A phenylalanine in a loop of bacterial D-ribose pyranase lay at the centre of the site occupied by a 90-residue minibinder. Every structure and outcome described here was predicted by computation, and none was measured.

Target sequence: MKEVGMLNAEISYAISRLGHMDEIIICDAGFPIPLGVKTIDISLAPNKPTLVEVLSELLKYFSVERAILADETRKLNPTRFNDIIGLFDKSVEVETISHAELKQRSRSVKAVVRTGDFTAYSNVLLVSGAGSRWYVEER

Starting binder: GNYFFGLSKEEKKEWGNFLAFFRDLLEKLVEAESKKEYKEIFEKALKEYPQYKEVIENQKEVALKGDREDFKDYIKDFIENLKDYQEALQ

Structure prediction before any mutation:
């Protein structure tokens, strides 16, 4: 049985609670999530889901003002970097910081969504835009 | 819900095989003292585990292009989470 609806509902709830400038991380399978940070683990199998799959779906329901990736992703895994930034519309600012700083920032985000992605340095911090919007699913 | 409880017996076996492989690979890389040793470890992994070629090549590219100490820190974090996956799978 797939639990996709439950996973979508938990993520949907988490993003509906974000105010302007609140932060959420979508992370790979190995990211060291700090104690006390709300964790939504949707990893199912190796590379399932990938970060790109999760991010692509999440962006249908979530307004992003800025995305922050690791310098290491841009430098060492440019294909993954480009796949991630290619999902954002032109209005979204893209910034990089070191992977070490990204780990430090993760201590203060509202939630972390863990994917099953085993591609190296596949992590993105999303900064919620003003007046967050989402689409209501029709039945 | 607990993803591992919903997995079939075959899916749990596939997860277990992958986790054992990947953890072993990363633990060898943590102990390596040069990029020459990285190349040797990855070459052996590609011969032994051709079914995991894509994951091995991705890690190899990052390991060889980046700073060795930064990569070591990165994979130590990964190893800790792999231990959690293996424990949850039991």
């Amino acid at each position: 049985m797939k639990e996709v609806g439950m996973l979508n509902a938990e993520i949907s709830y988490a993003i509906s609670r974000l105010g302007h400038m609140d932060e959420i991380i979508i992370c790979d399978a190995g990211f060291p999530i700090p104690l006390g940070v709300k964790t939504i683990d949707i990893s199912l199998a190796p590379n399932k889901p990938t970060l790109v799959e999760v991010l692509s779906e999440l962006l249908k329901y979530f307004s992003v003002e800025r995305a922050i990736l690791a310098d290491e992703t841009r430098k060492l895994n440019p294909t993954r970097f480009n796949d991630i930034i290619g999902l954002f519309d032109k209005s979204v600012e893209v910034e990089t910081i070191s992977h070490a700083e990204l780990k430090q920032r993760s201590r203060s985000v509202k939630a972390v969504v863990r994917t099953g992605d085993f591609t190296a340095y596949s992590n993105v911090l999303l900064v919620s835009g003003a007046g967050s919007r989402w689409y209501v699913e029709e039945r | 819900g607990n993803y591992f409880f919903g997995l079939s017996k075959e899916e749990k076996k596939e997860w277990g095989n992958f986790l054992a492989f990947f953890r072993d690979l990363l633990e060898k890389l943590v102990e390596a003292e040069s990029k020459k040793e990285y190349k040797e470890i990855f070459e052996k992994a590609l011969k032994e585990y051709p079914q995991y070629k894509e994951v091995i090549e991705n890690q190899k590219e990052v390991a060889l292009k980046g700073d060795r100490e930064d990569f070591k820190d990165y994979i130590k974090d990964f190893i800790e989470n792999l231990k959690d996956y293996q424990e949850a799978l039991q």

That residue, target Phe118, was surrounded by binder Trp15, Phe18 and Phe22 from helix 1, Val55 from helix 3, and Phe78 and Leu82 from helix 4. All mutations were made in the binder, each round starting from and being compared with the best design so far.

## Round 1: Y3S

Tyr3, in the binder's N-terminal loop, had no stable target contact. With serine there, the design ranked about the same and was not kept. Ser3 hydrogen-bonded to target Asp41 and Ser43, but such bonds may only have replaced those to water.

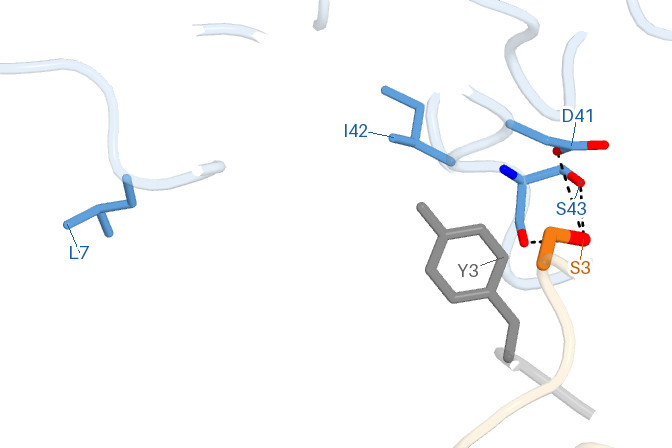
Y3S near target Asp41 and Ser43, with the old side chain in gray, the new one in orange and target residues in blue. These views use one predicted model apiece and draw its polar contacts as dashes; only those that persist from model to model count as bonds in the text.

## Round 2: G1R

Arginine replaced Gly1, which made no lasting contact with the target. The ranking hardly moved, and glycine stayed. Arg1 lay near target Arg114, a like charge, and found no favorable partner.

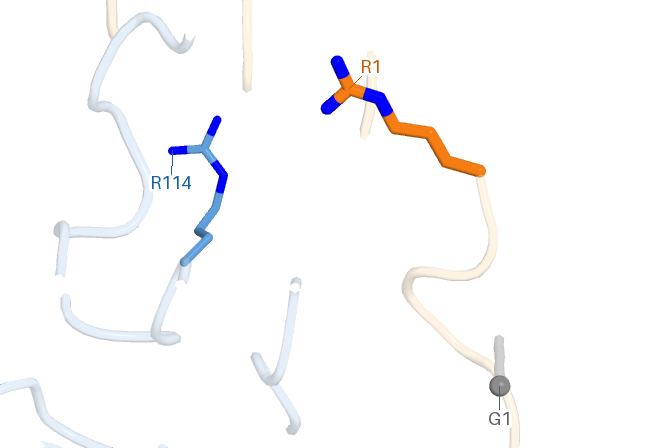
G1R near target Arg114, with the old binder laid onto the new pose.

## Round 3: F22W+Y74F+F78A

Phe22 had touched target Phe118, while in helix 4 Tyr74 had met target Ala120 and Tyr121, and Phe78 target Ala29, Gly30 and Phe118. The variant ranked far worse and was discarded. It could not be placed reliably on the target. Removing the Phe78 ring plausibly left a central cavity, though the three effects were inseparable.

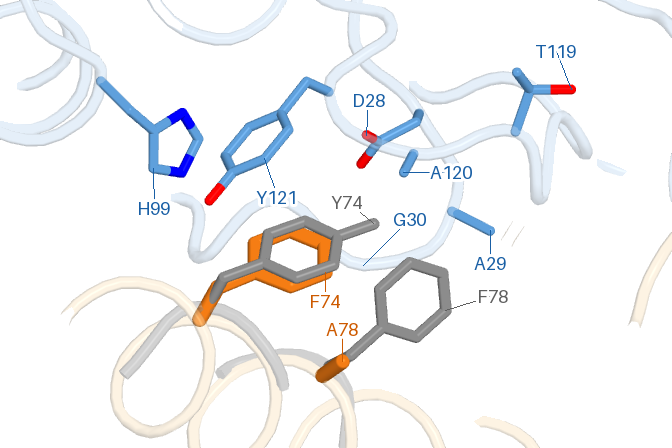
Y74F and F78A laid onto the earlier pose, near target Ala29, Gly30, Ala120 and Tyr121.

## Round 4: K65L+G66Y+F78I

Lys65 in helix 3 had rested against target Leu76, which the adjoining loop residue Gly66 grazed, and Phe78 had flanked target Phe118. These mutations ranked far worse and were dropped. No dependable complex emerged. Branched isoleucine may have substituted poorly for a flat ring, or tyrosine may have crowded the loop.

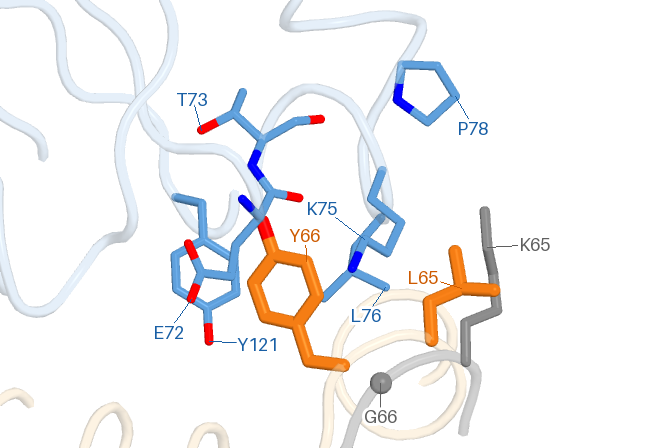
K65L and G66Y laid onto the earlier pose, near target Lys75, Leu76 and Pro78.

## Round 5: V62N

Val62 in helix 3 had nestled among target Leu76, Ala120 and Tyr121. Asparagine alone made the design rank far worse, so valine was retained. The binder's position became uncertain, probably because a polar amide was costly to bury in this largely nonpolar patch.

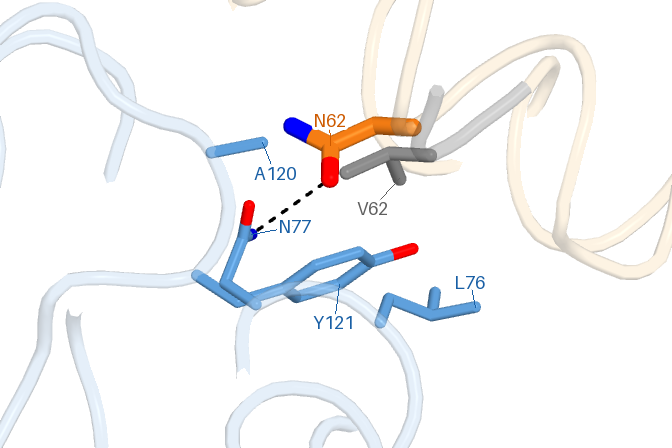
V62N among target Leu76, Asn77, Ala120 and Tyr121.

## Round 6: Q59F

Gln59 in helix 3 had hydrogen-bonded to the backbone of target Phe118. The phenylalanine variant ranked better and became the best design so far. Phe59 lay against target Ala120, while binder Tyr74 gained contact with target His99 and hydrogen bonds to target Asp28 and the Tyr121 backbone. Nonpolar packing and better seating of helix 4 apparently outweighed the lost bond.

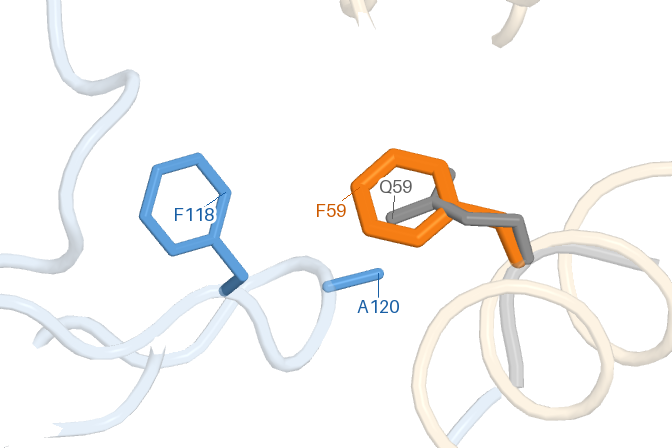
Q59F beside target Phe118 and Ala120.

## Round 7: V55A+F71V+F78S

Val55 and Phe78 had both bordered target Phe118, and Phe71 in helix 4 had just brushed target Tyr121. The combination ranked far worse and was set aside. The prediction settled on no clear arrangement, perhaps because shrinking three hydrophobic side chains undermined both the interface and the binder's own packing.

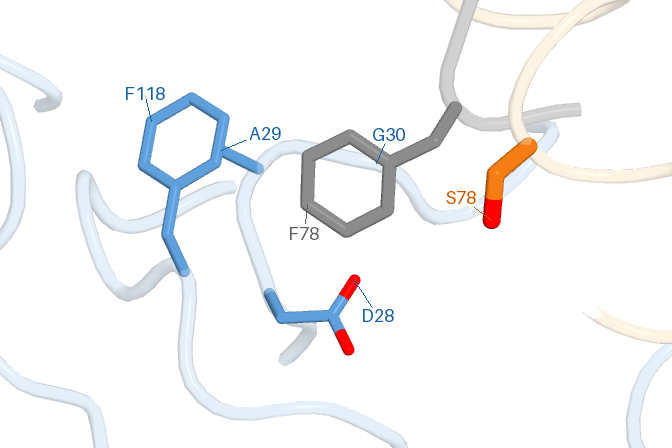
F78S near target Asp28, Ala29, Gly30 and Phe118.

## Round 8: F78W

Phe78 had spanned target Ala29, Gly30 and Phe118. Tryptophan ranked better and was carried forward with Q59F. Trp78 kept those contacts and also reached target Asp28, suggesting that the larger ring filled the space between two target loops more completely. Binder Asp70 no longer lay near the like-charged target Glu72, although hydrogen bonds from binder Tyr74 and Tyr85 to target Asp28 and Ser43, respectively, were lost.

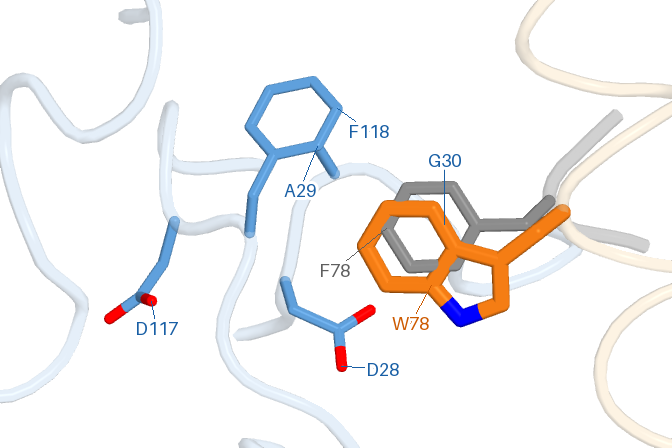
F78W with target Asp28, Ala29, Gly30 and Phe118.

## Round 9: G1S

Gly1, still without a stable partner, became serine. The result ranked level with the best design so far and was not adopted. Ser1 also stayed free of the target, consistent with a chain end that contributed little.

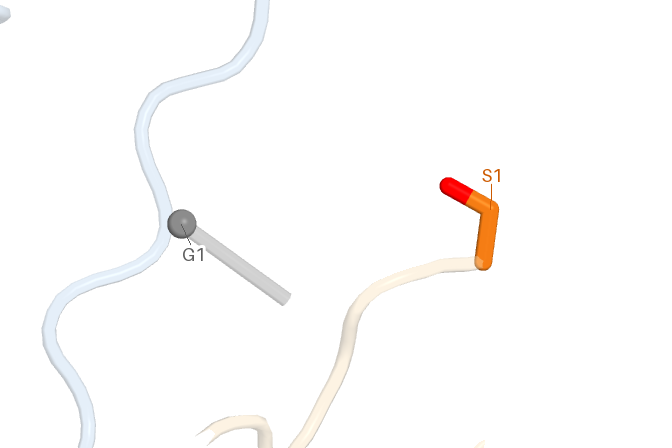
G1S with the old binder laid onto the new pose and no target residue near enough to draw.

## Round 10: N58S+F59A+N81S

In helix 3, Asn58 had touched target Thr119 and hydrogen-bonded to the backbone of target Ala120, the residue that Phe59 covered. Asn81 in helix 4 had bonded to the backbone of target Ala29, Gly30 and Phe31. This design ranked worse and was rejected. Ser58 only skimmed its partners, Ala59 lost contact, and Ser81 retained just target Gly30. The shorter side chains probably lacked reach, but none could be blamed individually.

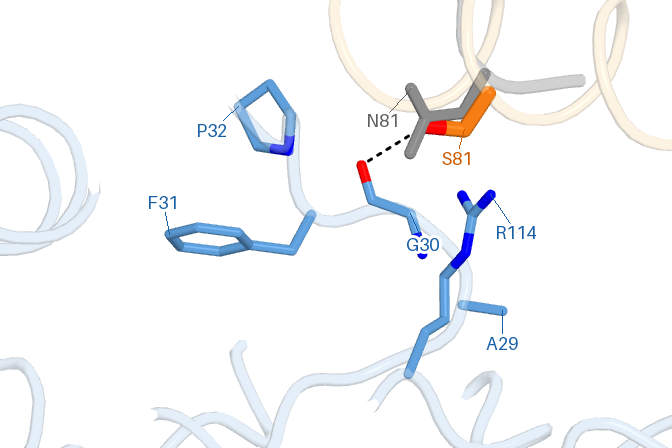
N81S beside target Ala29, Gly30 and Phe31.

## Round 11: N58Y+F59W+W78S

Asn58 and Phe59 had engaged the target's Thr119–Ala120 segment, and Trp78 had bridged target Asp28–Gly30 and Phe118. Ranking far worse, the variant went no further. It had no trustworthy placement. Loss of the large ring at position 78 was a likely cause, although added bulk in helix 3 could also have interfered.

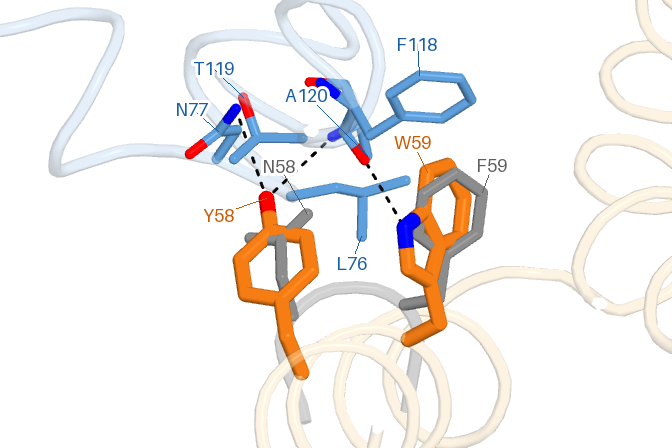
N58Y and F59W near target Phe118, Thr119 and Ala120.

## Round 12: Y3A

By this stage Tyr3 leaned on target Asp41. Alanine left the ranking essentially unchanged and was not retained. Ala3 touched the same residue, so the aromatic ring seemed dispensable.

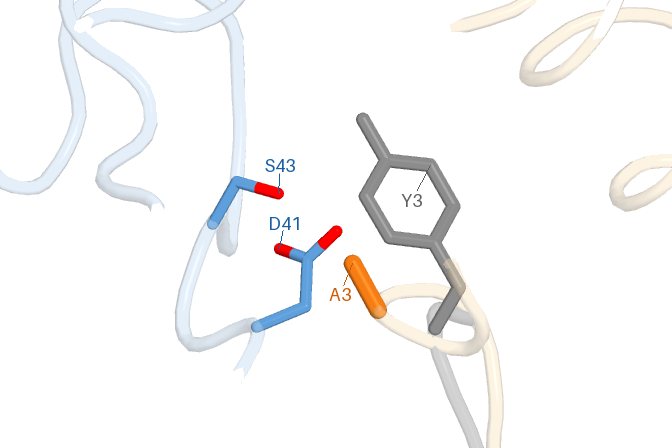
Y3A near target Asp41 and Ser43.

## Round 13: F22M

Phe22 in helix 1 had formed part of the enclosure around target Phe118. Methionine ranked about equally, and phenylalanine remained. Met22 preserved the contact, suggesting that a flexible hydrophobic chain could serve in place of a ring.

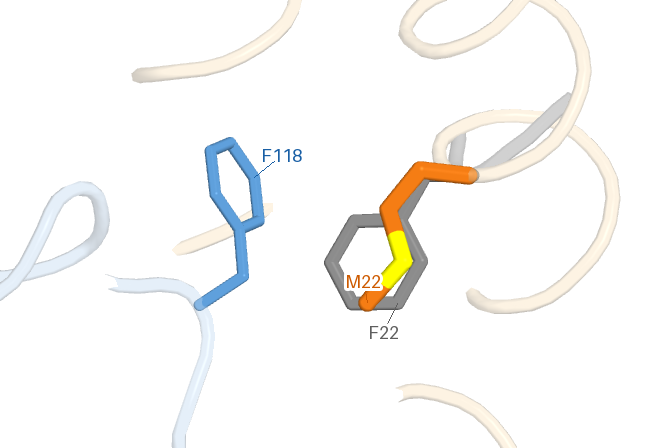
F22M beside target Phe118.

## Round 14: Y3I+Y74W+D77R

Tyr3 had touched target Asp41. Tyr74 had contacted target His99, Ala120 and Tyr121, bonding to the backbone of the last, and Asp77 in helix 4 had met target Pro32 and formed a salt bridge with target Lys103. The design ranked far worse and was abandoned. Ile3 kept its contact, but Trp74 lost the hydrogen bond and target His99, Arg77 disengaged, and binder Asn81 lost bonds to the target backbone. Charge reversal near the lysine and removal of the Tyr74 hydroxyl were both plausible causes.

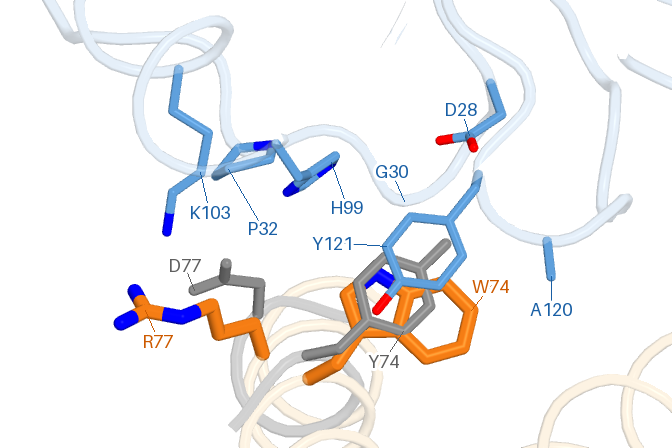
Y74W and D77R near target Pro32, His99, Lys103 and Tyr121.

## Round 15: G66A+N81A+Y85H

Gly66 had scarcely reached target Leu76, Asn81 had bonded to the target's Ala29–Phe31 backbone, and Tyr85 in helix 4 had touched target Ala29 and bonded to its backbone. Together the mutations ranked better, and all were kept. Ala66 rested on target Leu76 and Ala81 on target Gly30. His85 kept the backbone bond, added a hydrogen bond to target Ser43 and lay against target Arg114. A closer fit may have offset the lost asparagine bonds, though no mutation was tested alone.

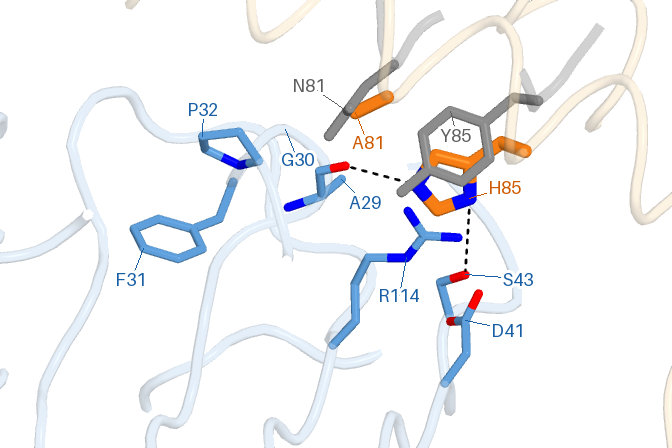
N81A and Y85H near target Ala29, Gly30, Ser43 and Arg114.

## Round 16: F5K+L26F+H85K

Phe5 in the N-terminal loop had touched target Val4, Leu26 in helix 1 had no regular target partner, and His85 had engaged target Ala29, Ser43 and Arg114. The ranking was much the same, and the mutations were not taken up. Lys5 and Phe26 made no persistent target contact, while Lys85 formed a salt bridge with target Asp41 and bonded to target Ser43. Gains and losses may have cancelled.

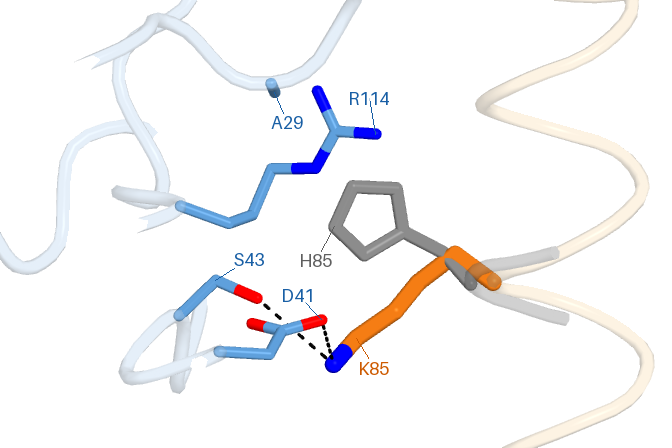
H85K near target Ala29, Asp41, Ser43 and Arg114.

## The final design

The best design overall came from round 15, carried Q59F+G66A+F78W+N81A+Y85H, and ranked far better than the start, with a confidently predicted interface.

Final binder: GNYFFGLSKEEKKEWGNFLAFFRDLLEKLVEAESKKEYKEIFEKALKEYPQYKEVIENFKEVALKADREDFKDYIKDWIEALKDHQEALQ

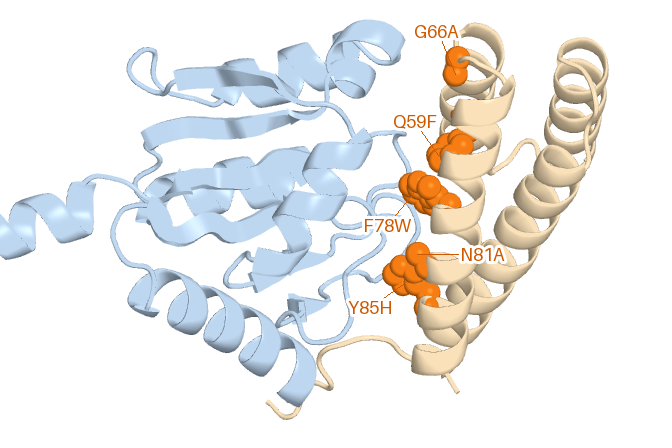
The final complex, with the target in pale blue, the binder in pale orange and side chains that differ from the start as orange spheres.

## What the predictions favored

The predictions favored a hydrophobic enclosure for target Phe118, built from binder Trp15, Phe18, Phe22, Val55, Trp78 and Leu82. Tryptophan outranked phenylalanine at position 78, and position 22 accepted methionine. Next to this, nonpolar Phe59, Val62 and Ala66 covered the patch around target Leu76 and Ala120.

Polar contacts in the best design came from binder Asn58 and Tyr74 bonding to the target backbone, acidic Asp77 pairing with target Lys103, and His85 bonding to target Ser43. A small alanine sufficed at position 81 alongside Ala66 and His85, while single mutations at positions 1 and 3 made little difference.

The predictions argued most directly against polar asparagine at position 62. They also disfavored smaller side chains at 78, trimming 58, 59 and 81 together, and tryptophan at 74 with arginine at 77, although those warnings rested on combined mutations.